Biochemist: The target is the bacterial flavin prenyltransferase UbiX: MSREIIVGITGASGAVYARRLIEELASYRDVVLHVIASSAGRYVYEFEIGEDISKDLPDGVRFYQAGDFTAPFVSGSHRFNAMVVVPCTMATMAAIASGTGRNIIHRTADVCLKERRLLILVPRETPLNMVHIENMLKCARMGAVILPAMPAFYHKPESLNDLVDFIVARIMEHLGIQNDLIKPWPSVISDPS

The starting antibody Fv, numbered sequentially along each chain, is: VH: EVQLQQPGPVLVKPGPSVKISCKASGFPFTDSYIHWVKQSHGKSLEWIGLVKAYNGRKYYNQQFKGKATLTVDTSSSTAYMDLNSLTSEDSAVYYCTRSTWTKWYLQVWGTGTTVTVSS VL: QIVLTQSPALMAASPGEKVTITCSVSSSISTSSLHWYQQKSETSPKPWIYGASKLLSGVPVRFSGSGSGTSYSLTISSMEAEDAATYYCQQFVDHQGTFGGGTKLEIK

Computed backbone of the complex, before any changes:
Amino acid sequence: MSREIIVGITGASGAVYARRLIEELASYRDVVLHVIASSAGRYVYEFEIGEDISKDLPDGVRFYQAGDFTAPFVSGSHRFNAMVVVPCTMATMAAIASGTGRNIIHRTADVCLKERRLLILVPRETPLNMVHIENMLKCARMGAVILPAMPAFYHKPESLNDLVDFIVARIMEHLGIQNDLIKPWPSVISDPS
Amino acid sequence: EVQLQQPGPVLVKPGPSVKISCKASGFPFTDSYIHWVKQSHGKSLEWIGLVKAYNGRKYYNQQFKGKATLTVDTSSSTAYMDLNSLTSEDSAVYYCTRSTWTKWYLQVWGTGTTVTVSS
Amino acid sequence: QIVLTQSPALMAASPGEKVTITCSVSSSISTSSLHWYQQKSETSPKPWIYGASKLLSGVPVRFSGSGSGTSYSLTISSMEAEDAATYYCQQFVDHQGTFGGGTKLEIK
């Protein structure tokens, strides 16, 4: 039995989180992976990563432009397990919060909410204003997981990749996919009881 | 051109360990998954495990857990395999090989290192 | 753990004969996970076919790969002397790789 996961890429900084998430998910037999990018998401990805996401994906991973409404998962009758929007712009957050979406990233997120499927939103914005915070609250109240790109340092990262792996690991744990991307909290400290 | 350099043949005694290097060149090392393959007497190939160069994460064939330890040194673009507790059954040719995250077939092969564990 | 069983273990073919080597997989895998390697005496294996059917650069067009699910094959439409080698199938799923036992192909 396979899991069908949709990854949406929007135009916030942090394309590396999407790259590493897709890389890790694509290595599992039980995962069917679809990748959507907005025009801005595709641009930021190429700028930060140096690759065109539409052309540099593993075999079996299908890419969709955000304007392609022929994608099967835009219908609630197509069953898929989860969507991750990474990175998630505050404009995308707002469109989801208000139900005013115009593209298939917004539509697929809307399907998650109405069908009670897992929706993970990974915002990357600093600082936040009041509208940003209110829209995140609305999405959380509707059942979305708000998982900001705010890596921890208690695992004593030695590289930028360790910070990225923290966020990817947290996403994968919420997807129900076991992984060992992050070092465990030291046992002496992590069991203070 | 992507190249994987391995040392020549080694002769070792039973019991201690041996460390085999695999130096990569011709491509950014951090984009590589470095795999290790054993080919013992006869013609069978056995996959030992892999290490992802960018984060050092390791995955092992269960049969080699505890026998092999895989590491990478990104500053020298080199992967290593340690074999411990050597017995005559460890005598084999050991290859390092390279794949990427988009193409998982073993694209580049080292020339192999013959390990002979004298009885 | 996924087990790959190659058949036959050893075979010979005359020049011009069609050769078929099979690889049976203990549970269903995607075609993108199945690969073939050619190894000649005293050399490293070479990637030959990837994703079940895609030929590597320099592989003669007389080679083809096919299959799905649990059954895969490598076919040589017309055997040539240079094709004598050992062929291995291999899969990667869930960060685990497995090789078949190999098929030694000799020229008559």
């Amino acid at each position: 039995m396979s899991r069908e996961i949709i990854v949406g890429i929007t135009g916030a900084s942090g394309a590396v989180y999407a790259r590493r998430l897709i890389e890790e998910l694509a290595s599992y037999r039980d995962v069917v992976l679809h990748v959507i990018a907005s025009s801005a998401g595709r641009y930021v990805y190429e700028f930060e990563i140096g690759e065109d996401i539409s052309k540099d994906l593993p075999d079996g991973v299908r890419f969709y432009q955000a304007g392609d409404f022929t994608a099967p998962f835009v219908s609630g009758s197509h069953r898929f397990n989860a969507m991750v929007v990474v990175p998630c712009t505050m404009a995308t957050m707002a469109a989801i919060a208000s139900g005013t979406g115009r593209n298939i990233i917004h539509r697929t997120a809307d399907v998650c909410l109405k069908e009670r499927r897992l929706l993970i939103l990974v915002p990357r914005e600093t600082p936040l204003n009041m509208v940003h915070i209110e829209n995140m609250l609305k999405c959380a109240r509707m059942g979305a997981v708000i998982l900001p790109a705010m890596p921890a340092f208690y695992h004593k990262p030695e590289s930028l990749n360790d910070l990225v792996d923290f966020i990817v690991a947290r996403i994968m744990e919420h997807l129900g996919i076991q992984n060992d991307l992050i070092k465990p909290w030291p046992s002496v400290i992590s069991d203070p009881s | 051109e992507v190249q994987l350099q391995q040392p020549g043949p080694v002769l070792v005694k039973p019991g201690p360990s041996v460390k085999i290097s695999c130096k990569a060149s011709g491509f950014p090392f951090t984009d590589s998954y470095i795999h290790w393959v054993k080919q013992s007497h006869g013609k069978s190939l056995e996959w030992i495990g892999l290490v992802k160069a960018y984060n050092g994460r390791k995955y092992y064939n269960q049969q080699f857990k505890g026998k092999a330890t895989l590491t990478v040194d990104t500053s020298s673009s080199t992967a290593y395999m340690d074999l411990n507790s050597l017995t005559s059954e460890d005598s084999a040719v050991y290859y390092c090989t390279r794949s990427t995250w988009t193409k998982w077939y073993l694209q580049v092969w080292g020339t192999g290192t013959t390990v002979t564990v004298s009885s | 753990q996924i087990v790959l069983t190659q058949s036959p273990a050893l075979m010979a073919a005359s020049p011009g004969e069609k050769v078929t080597i099979t690889c049976s997989v203990s549970s269903s895998i995607s075609t993108s996970s199945l690969h073939w390697y050619q190894q000649k005496s005293e050399t490293s294996p070479k990637p030959w076919i990837y994703g079940a059917s895609k030929l590597l650069s320099g592989v003669p067009v007389r080679f083809s790969g096919s299959g799905s699910g649990t059954s895969y094959s490598l076919t040589i439409s017309s055997m040539e002397a240079e094709d004598a080698a050992t062929y291995y199938c291999q899969q990667f799923v869930d960060h685990q790789g497995t090789f078949g036992g190999g098929t030694k192909l000799e020229i008559k």

Structural biologist: All structures and binding changes here are computed, not measured.

Biochemist: Suppose we put threonine in place of light-chain Ser28 and histidine in place of light-chain Asp94. What happens to binding?

Structural biologist: Predicted binding decreases. Thr28 gains a backbone hydrogen bond to target Arg29, while His94 loses Asp94's bond to that residue, though it still holds target Ser27 and Tyr28. Neither swap is isolated.

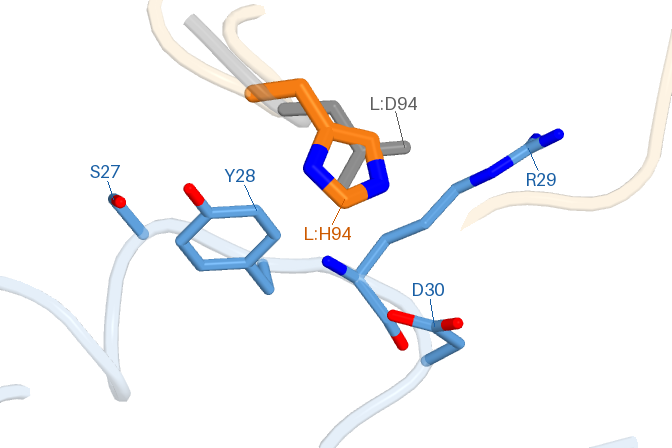
Histidine (orange) in place of light-chain Asp94 (gray), with target Ser27, Tyr28 and Arg29 (blue). In every panel, a dashed line is a polar contact in that particular model; the text counts only contacts that most of the models share.

Biochemist: Phenylalanine in place of heavy-chain Asn55, with tyrosine in place of heavy-chain Trp101, would impair recognition. True?

Structural biologist: True, and severely, in the prediction. Phe55 lies against target Arg20 and Asn161 but cannot keep the hydrogen bond to Asp165. Tyr101 trades target Ile22 for Asp56, and heavy-chain Tyr54 loses its bond to target Glu24.

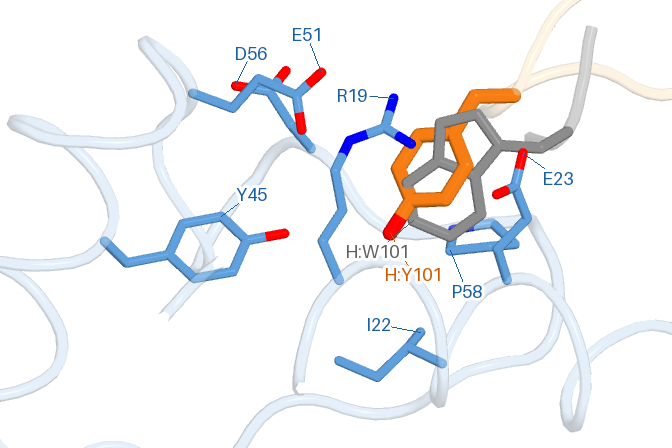
Tyrosine in place of heavy-chain Trp101, with target Arg19, Ile22, Glu23 and Pro58.

Biochemist: Is isoleucine in place of heavy-chain Tyr33, plus leucine in place of heavy-chain Trp101, an improvement or a regression?

Structural biologist: A large predicted regression, with no reliable binding pose. In the baseline, Tyr33 hydrogen-bonds to target Glu23 and Trp101 covers target Arg19, Ile22, Glu23 and Pro58. Smaller aliphatic side chains probably replace neither the hydroxyl nor the broad ring.

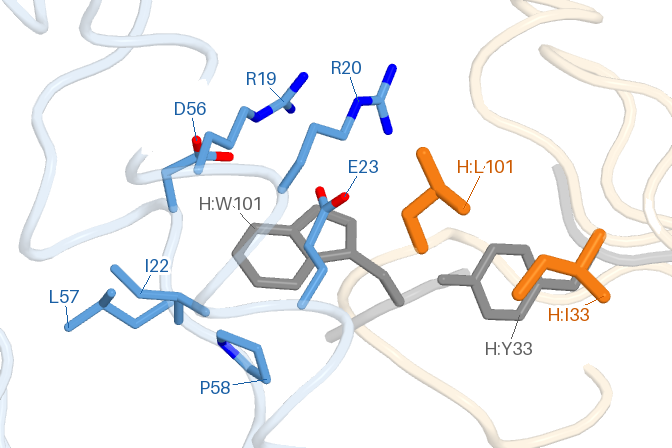
Leucine and isoleucine in place of heavy-chain Trp101 and Tyr33, with target Arg19, Glu23 and Pro58.

Biochemist: What do threonine in place of light-chain Asp94 and lysine in place of light-chain His95 do to affinity?

Structural biologist: They lower predicted affinity sharply. Both positions lose their hydrogen bonds to target Ser27, Thr94 also lets go of target Arg29, and Lys95 turns to target Tyr28. Ser27 may be an anchor for this loop.

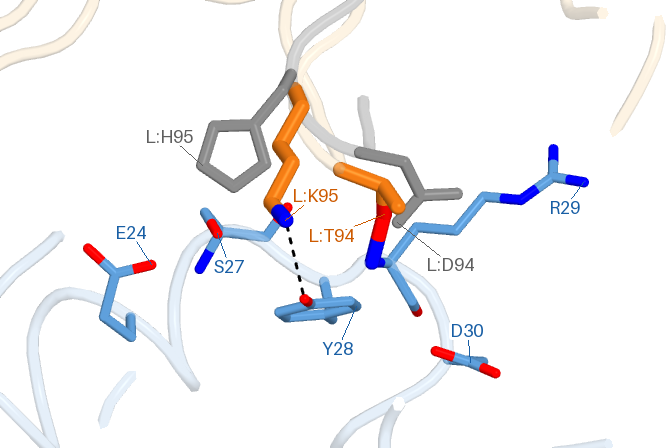
Threonine and lysine in place of light-chain Asp94 and His95, with target Ser27 and Tyr28.

Biochemist: I only want mutants that improve binding. Does aspartate in place of both heavy-chain Tyr54 and light-chain Val93 qualify?

Structural biologist: No, predicted binding plummets, and the model cannot place the antibody with confidence. Tyr54 normally rests on target Arg20 and Asn161 and hydrogen-bonds to Glu24, while Val93 touches target Arg29. A carboxylate near target Glu24 and Asp165 is plausibly repelled.

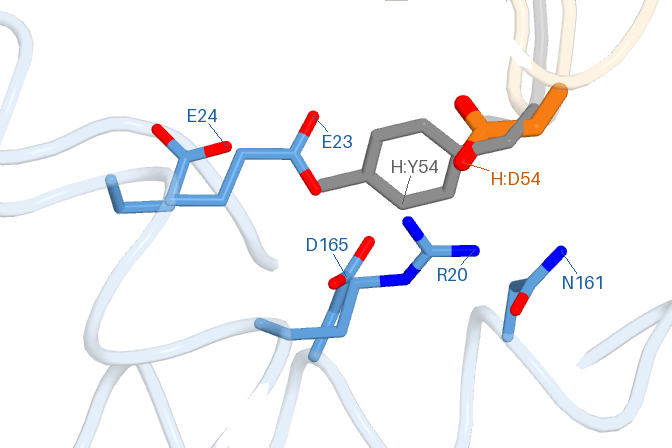
Aspartate in place of heavy-chain Tyr54, laid onto the baseline pose, with target Arg20, Glu24 and Asp165.

Biochemist: Your verdict on tyrosine in place of heavy-chain Asp31 and alanine in place of heavy-chain Thr102: help, hindrance or neither?

Structural biologist: A predicted hindrance. Tyr31 settles against target Arg19, and Ala102 keeps target Leu57 and Pro58. The cost may lie elsewhere, as heavy-chain Lys52 and Tyr54 both release target Glu24.

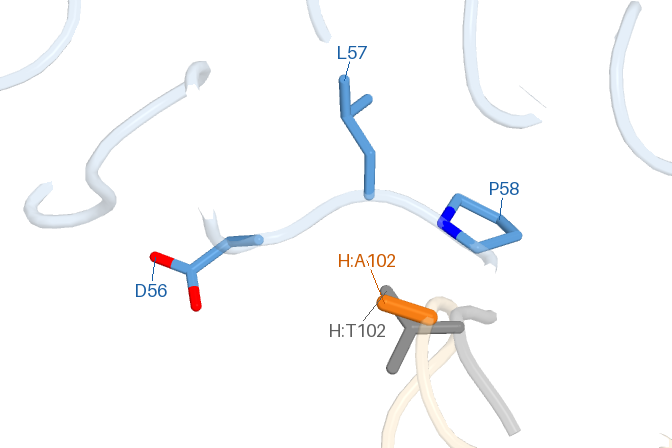
Alanine in place of heavy-chain Thr102, with target Leu57 and Pro58.

Biochemist: What happens with tryptophan in place of light-chain Ser28 and histidine in place of light-chain Ser32?

Structural biologist: Predicted binding increases, making this the baseline. Both serines only graze the target. Trp28 lies against target Arg29 and forms a backbone hydrogen bond to it, while His32 reaches target Asp59 and Gly60. The larger side chains seem to fill unused space.

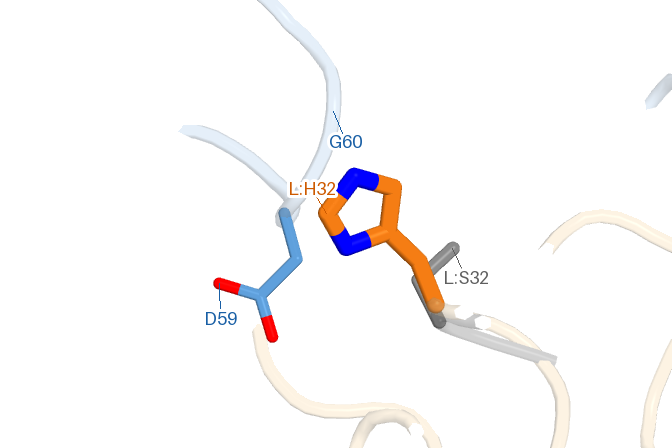
Histidine in place of light-chain Ser32, with target Asp59 and Gly60.

Biochemist: Lysine in place of heavy-chain Asp31, with phenylalanine in place of heavy-chain Trp101, would impair recognition. True?

Structural biologist: Not true; predicted recognition improves, and both swaps carry forward. In the baseline, Asp31 pairs with target Arg19 but sits near the like-charged Glu51. Lys31 turns that likely repulsion into a salt bridge. Phe101 keeps most of the tryptophan's contacts.

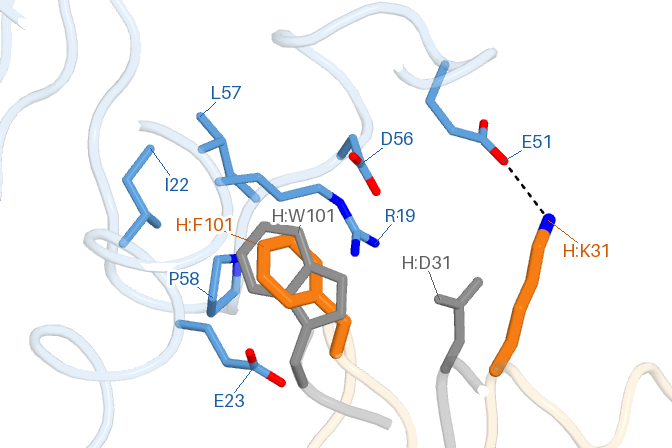
Phenylalanine and lysine in place of heavy-chain Trp101 and Asp31, with target Arg19, Glu51 and Pro58.

Biochemist: Arginine in place of heavy-chain Lys103, and serine back in place of light-chain His32: improvement or regression?

Structural biologist: A steep regression in the model. Arg103 preserves the salt bridge to target Asp59, whereas Ser32 loses target Gly60. That hints at histidine's value, but such small contact changes hardly explain the size of the drop.

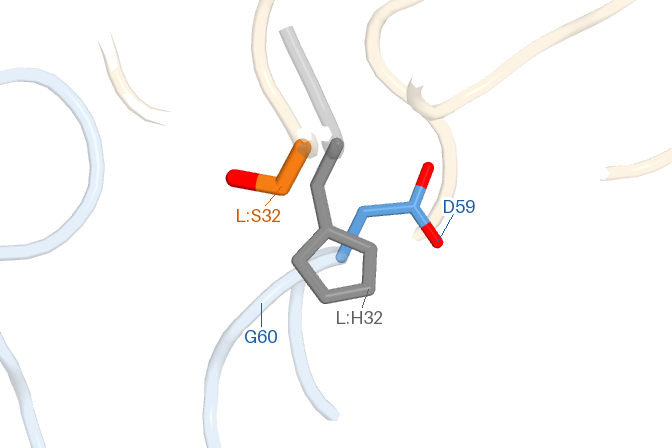
Serine in place of light-chain His32, with target Asp59 and Gly60.

Biochemist: Take heavy-chain asparagine in place of Lys52, valine in place of Arg57 and aspartate in place of Phe101, plus valine in place of light-chain Asp94. What happens to affinity?

Structural biologist: Predicted affinity falls drastically, and no dependable pose emerges. The swaps remove salt bridges from Lys52 to target Glu23 and Glu24, Arg57 to target Asp165, and Asp94 to target Arg29. They also put an acid where a ring meets target Glu23 and Asp56. Any of these could contribute.

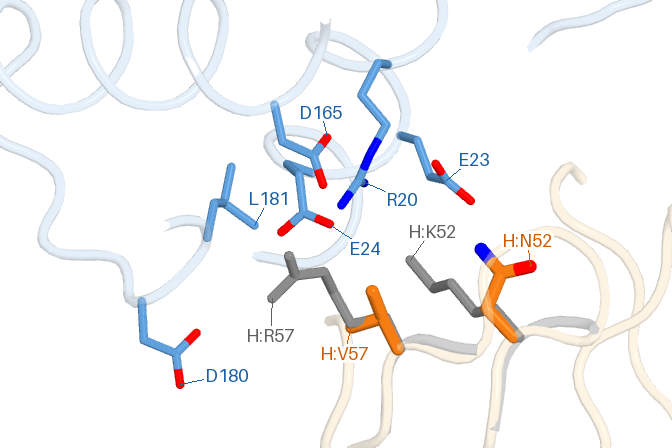
Valine and asparagine in place of heavy-chain Arg57 and Lys52, laid onto the baseline pose, with target Glu23, Glu24 and Asp165.

Biochemist: Does histidine in place of heavy-chain Lys31, with asparagine in place of light-chain His95, qualify as a gain?

Structural biologist: No, computed binding goes far down. His31, shorter and mostly neutral, gives up the salt bridge to target Glu51. Asn95 still hydrogen-bonds to target Ser27, but loses the bond to Glu24 and the ring's packing against Ser27 and Tyr28.

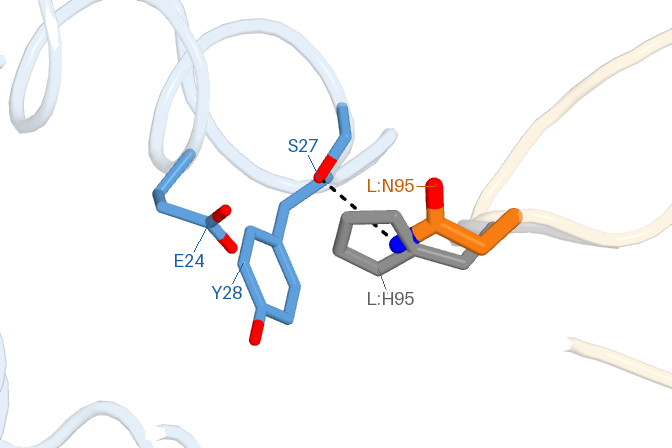
Asparagine in place of light-chain His95, with target Glu24, Ser27 and Tyr28.

Biochemist: And your verdict on phenylalanine in place of light-chain Ser33 and arginine in place of light-chain Asp94?

Structural biologist: A predicted help, and the new baseline. Ser33 has no lasting contact, whereas Phe33 lies across target Ser27 and Arg29. Arg94 surrenders the salt bridge to Arg29 but keeps the backbone bond to Ser27 and engages target Tyr28. The added packing may outweigh the lost charge pair.

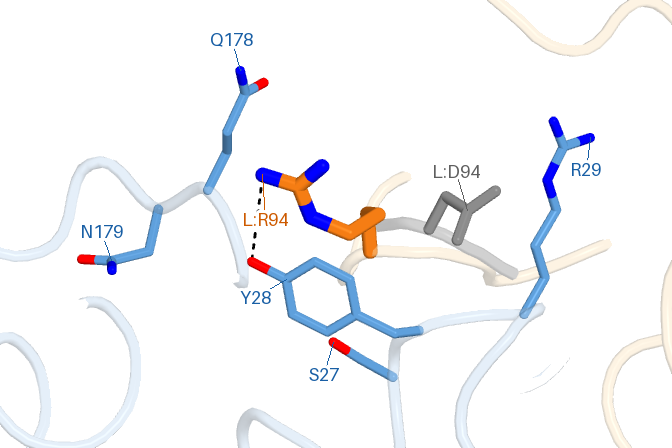
Arginine in place of light-chain Asp94, with target Ser27, Tyr28 and Arg29.

Biochemist: Suppose we introduce heavy-chain methionine in place of Lys52, lysine in place of Arg57 and lysine in place of Thr102, plus serine in place of light-chain Trp28. What happens?

Structural biologist: Predicted binding increases, and all four enter the baseline. Met52 stays against target Glu23, shedding its salt bridges but also a likely repulsion from target Arg20. Lys57 keeps target Asp165, and Lys102 adds a hydrogen bond to the backbone of target Lys55. Trp28 only brushes target Arg29 by now, and Ser28 forms a backbone hydrogen bond there. The credit cannot be divided.

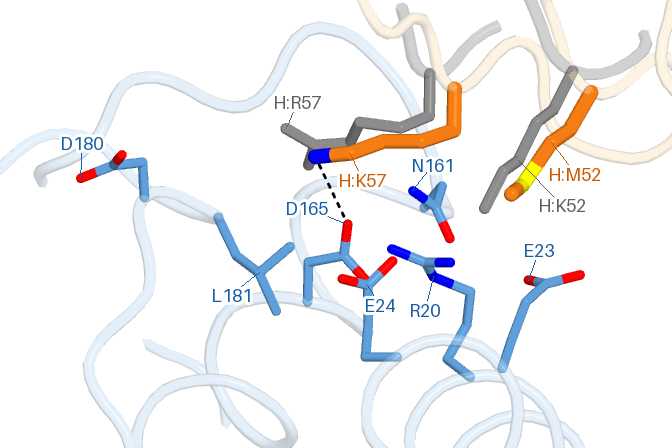
Lysine and methionine in place of heavy-chain Arg57 and Lys52, with target Arg20, Glu23 and Asp165.

Biochemist: Tryptophan in place of heavy-chain Phe101, with lysine in place of light-chain Val93, would impair recognition. True?

Structural biologist: True, according to the prediction. Trp101 keeps the same neighbours and even hydrogen-bonds to target Asp56. Lys93 still touches target Arg29, perhaps unfavorably given their like charges. Light-chain Ile29 and His32 lose contact with target Arg29 and Asp59, respectively.

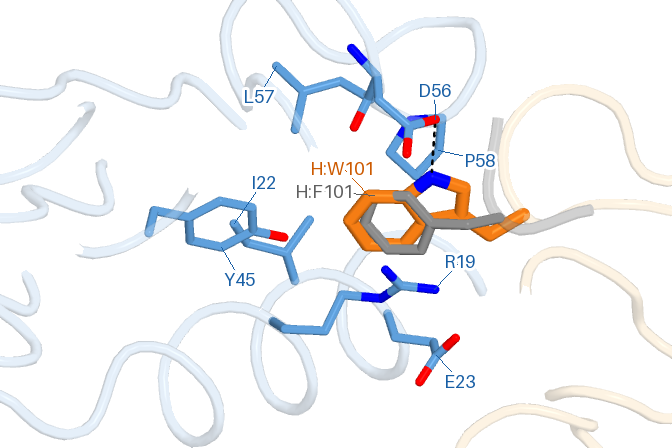
Tryptophan in place of heavy-chain Phe101, with target Ile22, Asp56 and Pro58.

Biochemist: Glutamine in place of heavy-chain Trp104, and aspartate in place of light-chain Ile29: improvement or regression?

Structural biologist: Neither; it is predicted to perform on par, so the baseline stays. Gln104 loses most of the ring's contact with target Ala26, Ser27 and Pro58, while Asp29 exchanges packing for a salt bridge to target Arg29. The effects may cancel.

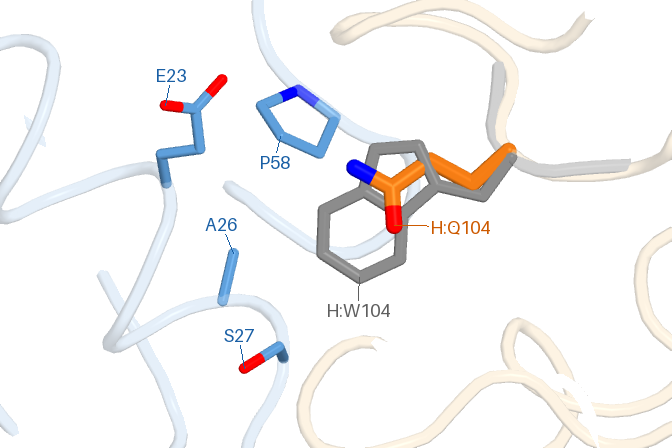
Glutamine in place of heavy-chain Trp104, with target Ala26, Ser27 and Pro58.

Biochemist: Which design is best overall?

Structural biologist: The mutant that introduces heavy-chain Met52, with a confidently modelled interface and far better predicted binding than the start. It carries heavy-chain Lys31, Met52, Lys57, Phe101 and Lys102, and light-chain His32, Phe33 and Arg94: VH: EVQLQQPGPVLVKPGPSVKISCKASGFPFTKSYIHWVKQSHGKSLEWIGLVMAYNGKKYYNQQFKGKATLTVDTSSSTAYMDLNSLTSEDSAVYYCTRSTFKKWYLQVWGTGTTVTVSS VL: QIVLTQSPALMAASPGEKVTITCSVSSSISTHFLHWYQQKSETSPKPWIYGASKLLSGVPVRFSGSGSGTSYSLTISSMEAEDAATYYCQQFVRHQGTFGGGTKLEIK

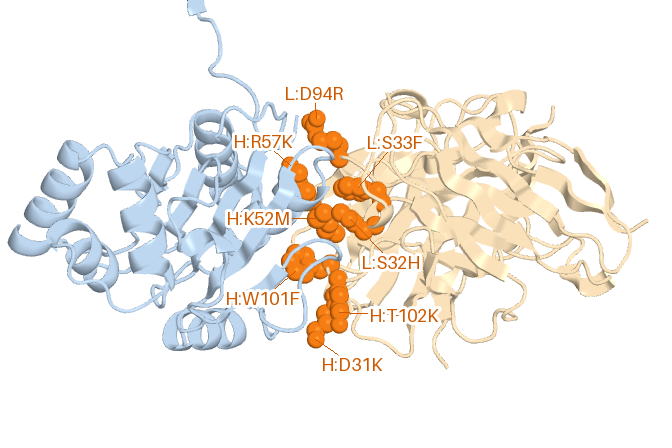
The final complex, with the target pale blue, the antibody pale orange and side chains differing from the start as orange spheres.

Biochemist: So what does this target want?

Structural biologist: The predictions favor an aromatic ring at heavy-chain 101, over the patch around target Ile22 and Pro58, with heavy-chain Tyr33 and Tyr54 hydrogen-bonding to target Glu23. Around these, they favor positive side chains at heavy-chain 31, 57 and 103, facing target Glu51, Asp165 and Asp59. Uncharged methionine suits heavy-chain 52, near target Arg20.

In the light chain, they favor histidine at 32 against target Asp59 and Gly60, and Phe33, Arg94 and His95 gathered around target Ser27.

They disfavor acids at heavy-chain 54 or 101, stripping the rings from heavy-chain 33 and 101, replacing light-chain His95, and lysine beside target Arg29. Every mutant combines swaps, so each single-position preference remains an inference.